# A Minibinder at the Active-Site Face of a Thioredoxin

An arginine, long and positively charged, sits between the two active-site cysteines of a thioredoxin from a Dehalococcoidia bacterium. The surface around it is the target of an 88-residue minibinder. All structures and binding effects described here are computed, and none is measured.

Target sequence: MEMIAEQDFDSEVLQSKSLVFACFVTRWCRSCYPTCLFADELEKAYHGRVKFVRVDVGEIPRLSAGYRIMAVPTILLFKDSQPVKRLLGFQDLQSLRRLLESVIERKAAQPEELDESPEA

Starting binder sequence: SLYLKALYMYFEHDLKFNNPGIEKEEFEKVLSFVKKVIEKNIKRMKKSSKEEIKKILRKFLFKKLKDYIGEEEIESLFSDVASFIKNN

This is the structural model for those sequences.
């Protein structure tokens, strides 16, 4: 998972055409490392579909204020420049996979079938 | 296993952070000792309370780790490791 510098956040995260999995961390955070290890496993599985990045909020305090990062690790999923999901604290591999699948599957869902008359 | 690798990263973090100039062979010897203790006791620790896990970690790891990590930091480390084991 690549570490993103402050000057690259807009281009790498907000302007991305892909869904962005952003892991907000600090270097003093013990539980950040296992969380990032699990995220690295997911990166292998979602290569080319989801962009994975790390953000060190100890080096970029304006991002922690702007996105209300009150604790680390915090995971934000970005879609179309907006954070659409937030997870606080340590996360295991299944919780991270479930998060990603919920966003990917929602795009493929058929809310029109659920909201009104049958369509196909 | 990915679970054990994640667990060992707690110890790797504190060893490296507190000893930035540590030689590779010395680091690997200490980490190997930690891994051996964890592997021997992991099944018991998974069935234990957080306080019992901390007692096991103190019994087998404190004497070795105190040469590298301050005593208060070791207690904080054992608390976090015990929490990881209980929650995963």
């Amino acid at each position: 998972m690549e570490m993103i510098a402050e000057q690259d956040f807009d281009s790498e995260v907000l302007q991305s055409k892909s869904l962005v999995f952003a892991c907000f961390v600090t270097r003093w955070c013990r539980s950040c490392y296992p969380t990032c290890l699990f995220a690295d496993e997911l990166e292998k599985a979602y290569h080319g579909r989801v962009k994975f990045v790390r953000v060190d909020v100890g080096e970029i305090p304006r991002l922690s204020a702007g996105y209300r990062i009150m604790a680390v690790p915090t995971i934000l999923l970005f879609k179309d420049s907006q954070p659409v999901k937030r997870l606080l604290g340590f996360q295991d591999l299944q919780s991270l996979r479930r998060l990603l699948e919920s966003v990917i599957e929602r795009k493929a869902a058929q809310p029109e079938e659920l909201d009104e008359s049958p369509e196909a | 296993s990915l679970y054990l690798k994640a667990l060992y990263m707690y110890f790797e973090h504190d060893l490296k952070f507190n000893n930035p100039g540590i030689e590779k062979e010395e680091f690997e010897k200490v980490l190997s000792f930690v891994k051996k203790v964890i592997e021997k006791n992991i099944k018991r620790m998974k069935k234990s309370s957080k306080e019992e896990i901390k007692k096991i970690l103190r019994k087998f790891l404190f004497k070795k780790l105190k040469d590298y990590i301050g005593e208060e930091e070791i207690e904080s480390l054992f608390s976090d490791v015990a929490s990881f084991i209980k929650n995963n």

That arginine is the target's Arg30. It lies in a helix that also presents Tyr33, Pro34, Leu37 and Phe38, with Trp28 and Phe90 on nearby loops. The binder meets this surface with helices 1 and 4. Each variant is made from, and compared with, the current lead, which is initially the starting design.

## Arg30 and the adjoining helix

The first variant changes aspartate 14 to asparagine and glutamate 73 to arginine, and predicted affinity falls. Asp14, in binder helix 1, forms a salt bridge with the target's Arg30, which Glu73 in helix 4 only grazes. The variant has no reliable pose, but removing two negative charges and adding a positive one probably makes a poorer setting for an arginine.

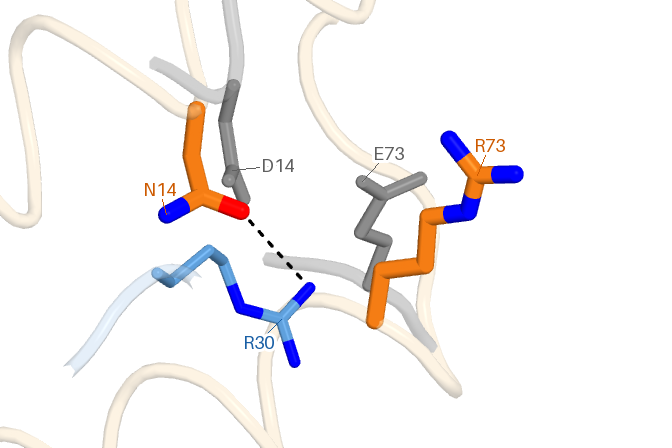
Aspartate 14 to asparagine and glutamate 73 to arginine beside Arg30, with old side chains gray, new ones orange and target residues blue. In every panel, a dashed line is a polar contact in that particular model; some don't hold up in repeat predictions, and the text doesn't count them.

Changing leucine 2 to arginine, tyrosine 10 to leucine and phenylalanine 17 to isoleucine also weakens the modelled interaction. Along helix 1, Leu2 rests on the target's Leu37, Phe38 and Glu41, Tyr10 on Arg30, Ser31 and Pro34, and Phe17 on Trp28. The new contacts are uncertain; a charge on a largely nonpolar patch or the loss of a ring could be responsible.

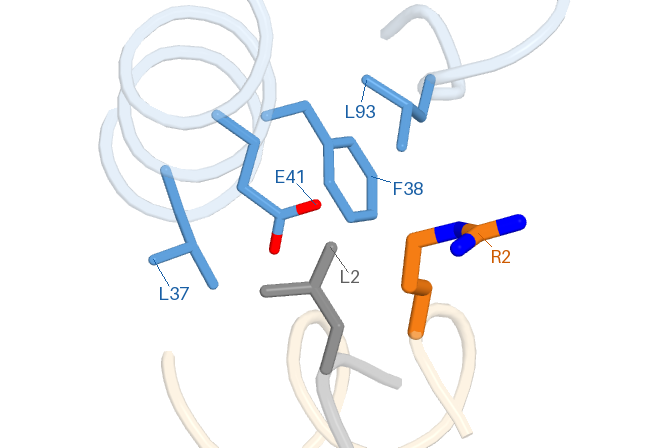
Leucine 2 to arginine, with the target's Leu37, Phe38, Glu41 and Leu93.

Leucine 2 to proline, alanine 6 to proline and histidine 13 to serine are together predicted to be severely damaging. Ala6 lies against the target's Pro34 and Phe38, while His13 contacts Trp28, Arg30 and Tyr33 and hydrogen-bonds to the backbone of Arg27. No dependable complex emerges. Proline may distort helix 1, and serine is probably too small to cover the same surface as histidine.

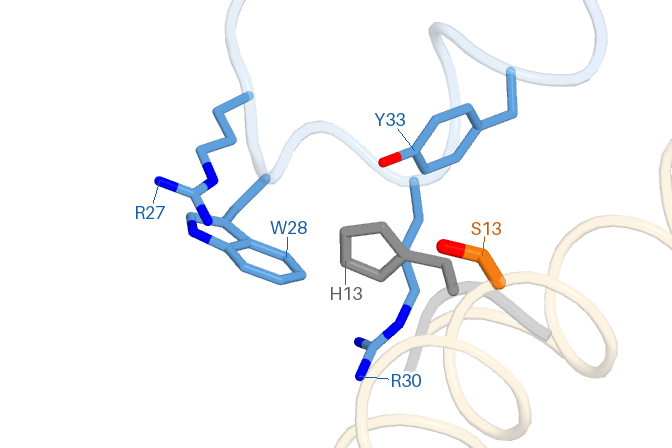
Histidine 13 to serine, with the target's Arg27, Trp28, Arg30 and Tyr33.

A variant with tyrosine 10 to isoleucine and leucine 77 to glutamate scores below the current lead. Leu77, in helix 4, shares the target's Arg30 with Tyr10, and the replacements leave the binder's placement unresolved. An arginine offers a hydrocarbon stem as well as a charge, so an acid may be a poor substitute for nonpolar packing here.

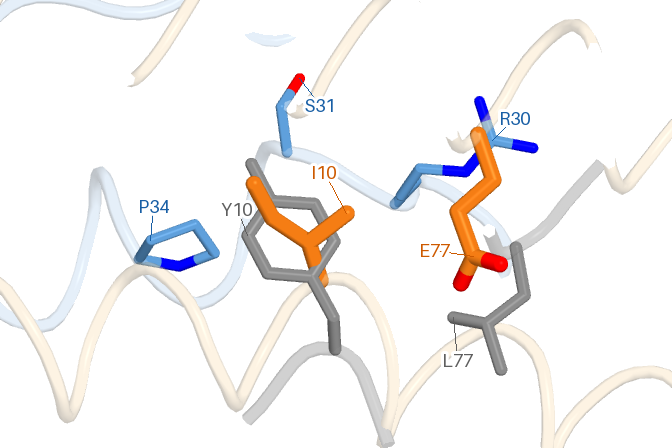
Tyrosine 10 to isoleucine and leucine 77 to glutamate, near the target's Arg30, Ser31 and Pro34.

Tyrosine 10 to phenylalanine, combined with serine 76 to threonine, is predicted to be tolerated, with no clear gain. Phe10 keeps the contacts with the target's Arg30, Ser31 and Pro34, suggesting that the tyrosine hydroxyl is dispensable. In helix 4, Thr76 hydrogen-bonds to Arg30 through backbone and side chain, as serine does. The current lead is unchanged.

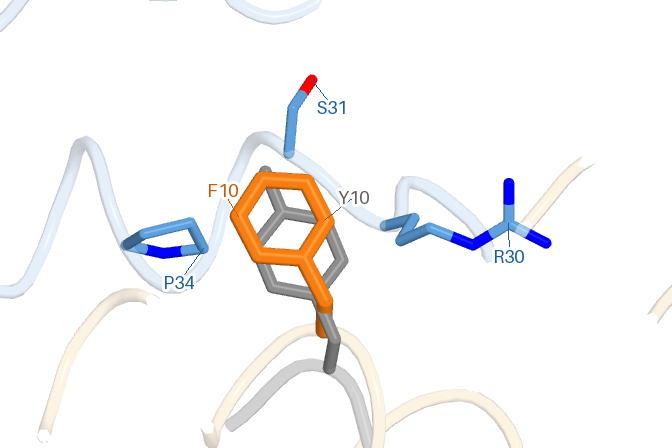
Tyrosine 10 to phenylalanine, with the target's Arg30, Ser31 and Pro34.

With alanine 6 to asparagine and leucine 77 to valine, the modelled interaction gets weaker. The new contacts cannot be trusted, but asparagine brings a polar amide to where the binder's Ala6 meets the target's nonpolar Pro34 and Phe38. Valine, shorter than leucine and less suited to a helix, may fall short of Arg30.

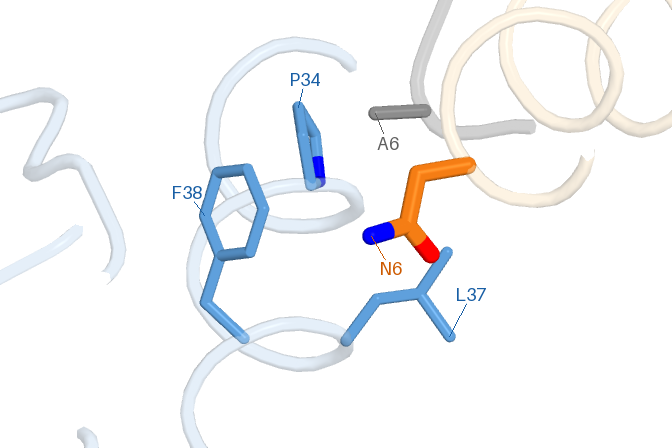
Alanine 6 to asparagine, with the target's Pro34, Leu37 and Phe38.

Tyrosine 10 to valine and histidine 13 to glutamate are jointly predicted to be harmful. The binder loses the ring over the target's Pro34 and gains a charge beside Trp28 and Tyr33. Either could explain why no well-defined pose is found.

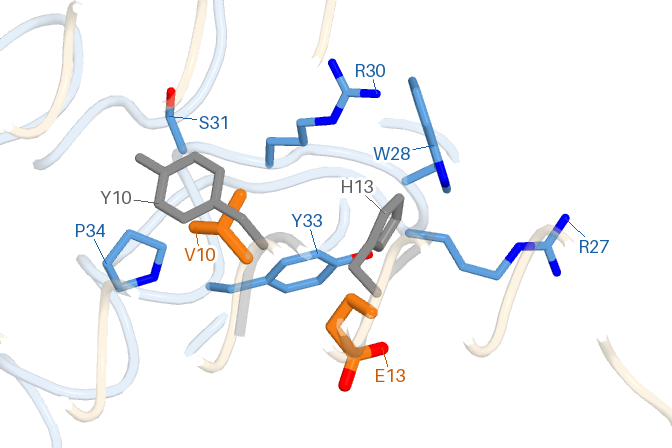
Histidine 13 to glutamate and tyrosine 10 to valine, among the target's Arg27, Trp28, Arg30, Ser31, Tyr33 and Pro34.

## Helix 4 and the residues opposite it

Predicted affinity falls steeply with alanine 6 to leucine, aspartate 80 to valine and asparagine 88 to tyrosine. Asp80, in helix 4, lies along the target's Arg30 and forms a salt bridge with it, and the binder's terminal Asn88 touches the target's Phe90. The resulting pose is unreliable. Valine cannot make the bridge, and leucine may crowd the space that alanine occupies.

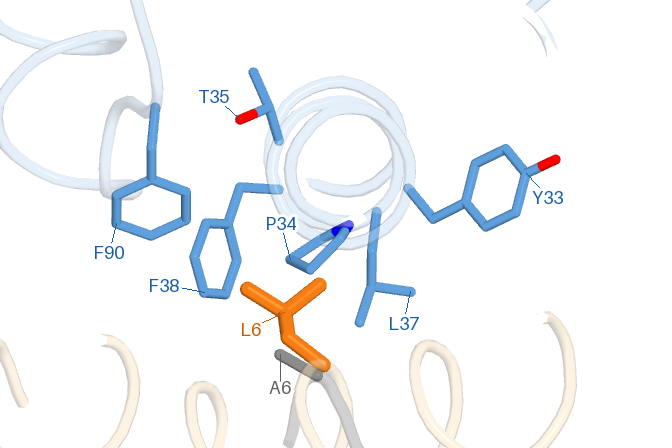
Alanine 6 to leucine, laid onto the earlier design's pose, with the target's Tyr33, Pro34, Thr35, Leu37, Phe38 and Phe90.

The pairing of leucine 77 to tryptophan with aspartate 80 to tyrosine scores far below the current lead. Both original side chains lie against the target's Arg30, and the variant finds no convincing placement. Aromatic rings can stack on arginine, but these remove a salt bridge and may be too bulky.

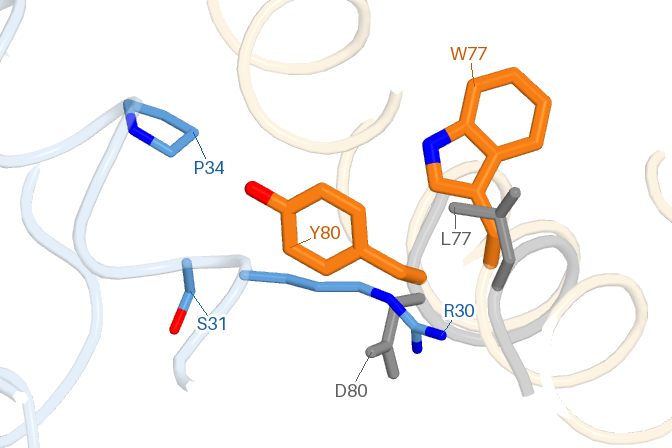
Aspartate 80 to tyrosine and leucine 77 to tryptophan, laid onto the earlier design's pose, with the target's Arg30, Ser31 and Pro34.

Aspartate 14 to asparagine, now with aspartate 80 to glutamate, makes the modelled interaction much weaker. These chemically modest replacements alter both salt-bridge partners of the target's Arg30, neutralizing one and lengthening the other. Charge and reach may both matter, although the uncertain pose cannot separate them.

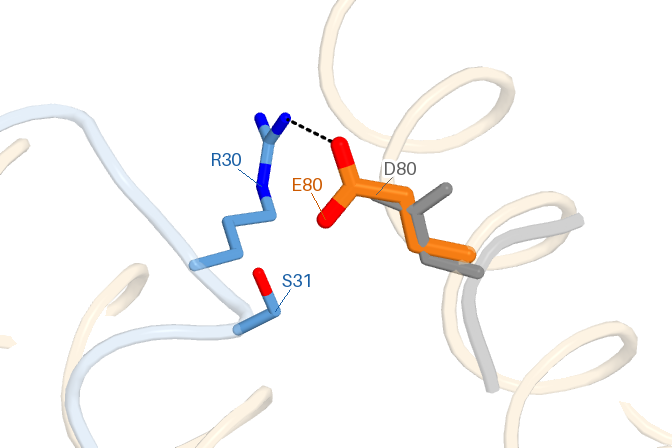
Aspartate 80 to glutamate, with the target's Arg30 and Ser31.

## The rim of the interface

Phenylalanine 17 to leucine and glutamate 73 to alanine are predicted to be harmless, scoring about level with the current lead, which stays in place. Leu17 still rests on the target's Trp28, so an aromatic ring seems unnecessary there. Where Glu73 only brushes Arg30, Ala73 makes a backbone hydrogen bond to it, without evident benefit.

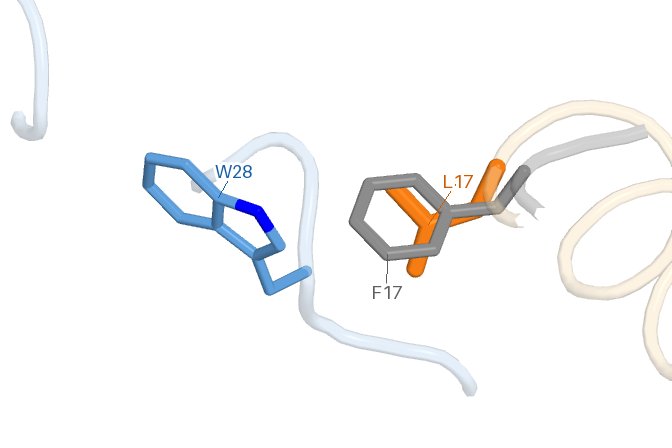
Phenylalanine 17 to leucine, beside the target's Trp28.

Glycine 21 to aspartate and serine 79 to glutamate leave predicted affinity essentially unchanged and are not kept. Neither binder position, in a loop and helix 4 respectively, touches the target consistently before or after. The added charges apparently have no partner.

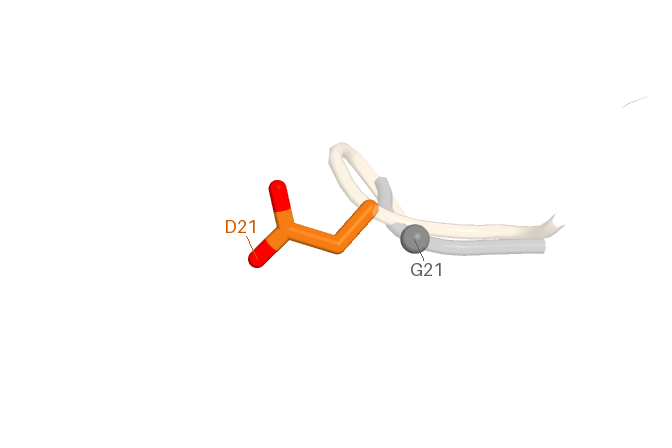
Glycine 21 to aspartate, with no target residue close enough to be drawn.

Leucine 2 to isoleucine with histidine 13 to aspartate is predicted to be damaging. The variant's contacts are unresolved. Isoleucine keeps a nonpolar group for the target's Leu37 and Phe38, though differently branched, whereas aspartate puts a charge by Trp28 and Tyr33. The latter seems the likelier cause, but it is not isolated.

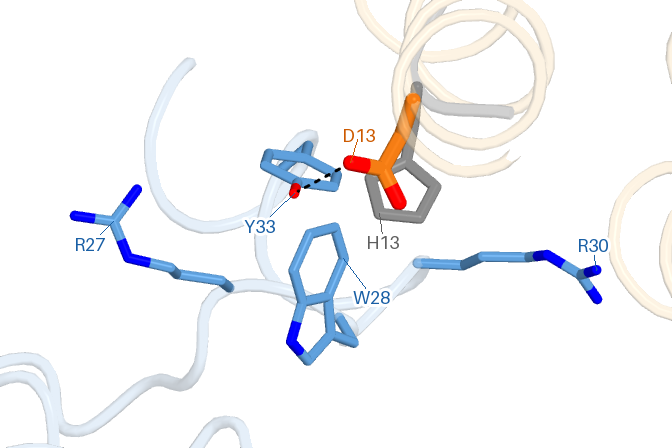
Histidine 13 to aspartate, with the target's Arg27, Trp28, Arg30 and Tyr33.

When leucine 2 to glutamate accompanies glutamate 73 to aspartate, predicted affinity falls. The binder's Glu73 has little contact to lose, but Leu2 covers the target's Leu37 and Phe38 next to Glu41. A glutamate there could both give up nonpolar packing and repel Glu41, though no firm pose confirms this.

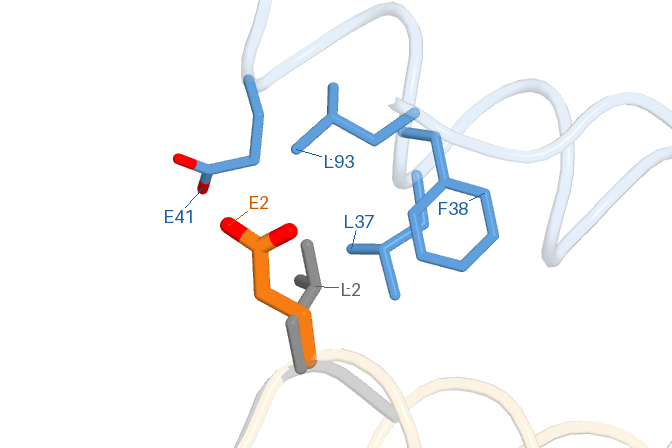
Leucine 2 to glutamate, laid onto the earlier design's pose, with the target's Leu37, Phe38, Glu41 and Leu93.

Lysine 5 to phenylalanine and glutamate 73 to phenylalanine yield a weaker modelled interaction. Lys5, in helix 1, only skims the target's Leu37, as Glu73 does Arg30. These marginal contacts do not explain the loss, and the rings have no dependable placement.

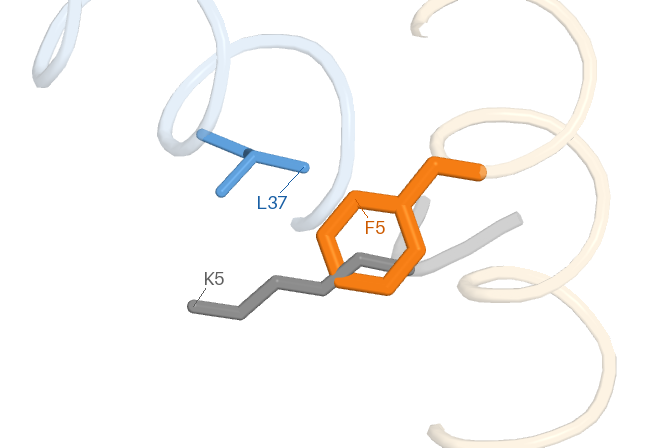
Lysine 5 to phenylalanine, beside the target's Leu37.

## The aromatic residues Trp28, Tyr33 and Phe90

Histidine 13 to isoleucine with phenylalanine 17 to lysine is predicted to be highly advantageous, and this variant becomes the current lead. Ile13 gives up histidine's hydrogen bond to the target's Arg27 backbone and its contact with Arg30, but still lies against Trp28 and Tyr33. A nonpolar side chain plausibly suits these rings, consistent with the losses in variants carrying serine, glutamate or aspartate there. Lys17 takes over the contact with Trp28, where its long stem and positive charge could both favor the indole ring. The gain belongs to the pair.

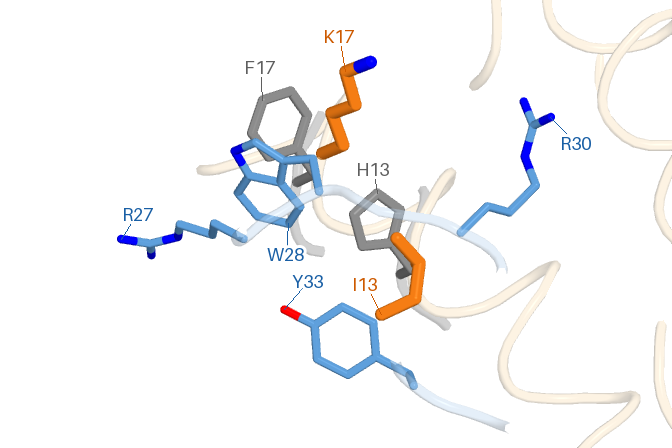
Histidine 13 to isoleucine and phenylalanine 17 to lysine, with the target's Arg27, Trp28, Arg30 and Tyr33.

Predicted affinity rises with leucine 77 to methionine and asparagine 88 to glutamine, and both are carried forward. Met77 retains leucine's contact with the target's Arg30, and its flexible, unbranched chain may follow the arginine more closely. Gln88 trades asparagine's packing against Phe90 for light contact with Phe90 and Asp92. These small shifts do not reveal which replacement helps.

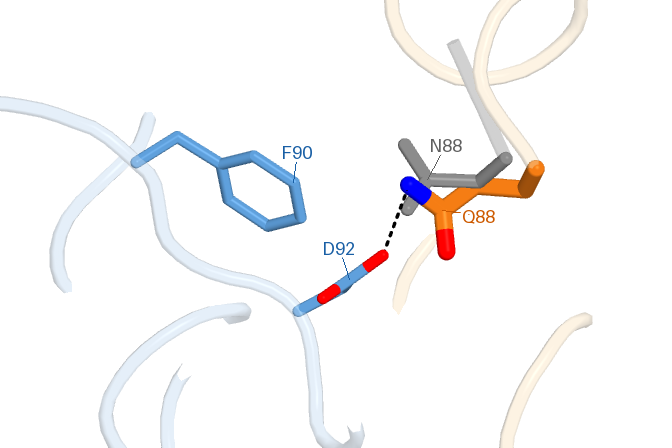
Asparagine 88 to glutamine, with the target's Phe90 and Asp92.

Methionine 9 to leucine, tyrosine 10 to phenylalanine and proline 20 to glutamate are together predicted to be helpful, and all are kept. In helix 1, Leu9 covers the target's Tyr33, Pro34 and Leu37, as methionine does. Tyr10 in the current lead touches Arg30 and Pro34, while Phe10 also reaches Ser31 and Phe90. The loop residue Glu20 brushes Arg27 and Trp28, where proline has no lasting contact. The ring's wider coverage may contribute, but the same replacement brings no gain in its earlier pairing with Thr76.

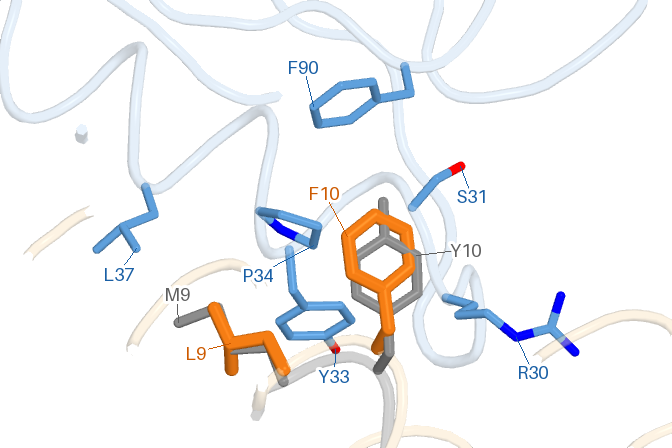
Tyrosine 10 to phenylalanine and methionine 9 to leucine, with the target's Arg30, Ser31, Tyr33, Pro34, Leu37 and Phe90.

## The assembled interface

This last variant is the best overall and scores far above the starting design. It carries Leu9, Phe10, Ile13, Lys17, Glu20, Met77 and Gln88.

Final binder sequence: SLYLKALYLFFEIDLKKNNEGIEKEEFEKVLSFVKKVIEKNIKRMKKSSKEEIKKILRKFLFKKLKDYIGEEEIESMFSDVASFIKNQ

Its interface is modelled with confidence. In this model of the finished complex, the binder's Ile13 also touches the target's Arg30, Lys16 joins Lys17 on Trp28, Phe84 lies against Phe38 and Phe90, and Gln88 hydrogen-bonds to Asp92.

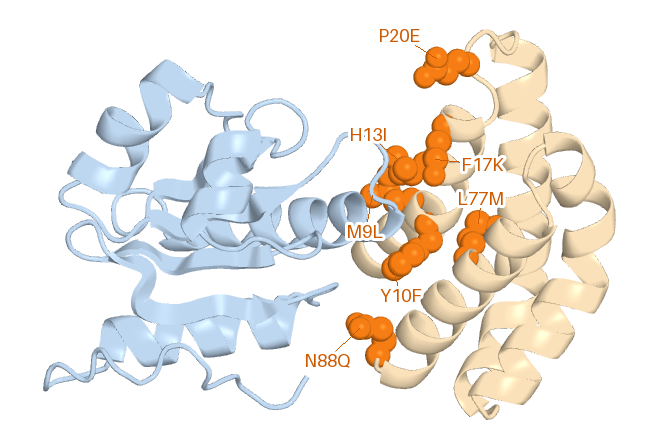
The whole final complex, with the target pale blue, the binder pale orange and side chains that differ from the start as orange spheres.

## What the target asks of a binder

Because every variant combines replacements, preferences at single positions remain inferences. The predictions favor enclosing the target's Arg30 with aspartates at binder positions 14 and 80, a small hydroxyl side chain at 76 and a flexible nonpolar one, such as methionine, at 77.

Along helix 1, they favor leucine at 2 and 9 and a small alanine at 6 for the target's nonpolar helix face, with an aromatic ring at 10 over Pro34. Isoleucine at 13 paired with lysine at 17 suits the surface of Trp28 and Tyr33. At the binder's far end, Phe84 covers the target's Phe38 and Phe90, and glutamine at 88 can reach Asp92.

The predictions argue against disturbing either aspartate, placing proline in helix 1, putting a charge at 2 or an acid at 13, or exchanging the ring at 10 for an aliphatic side chain. Larger residues at 6 and bulky rings at 77 and 80 also appear only in variants with lower predicted affinity.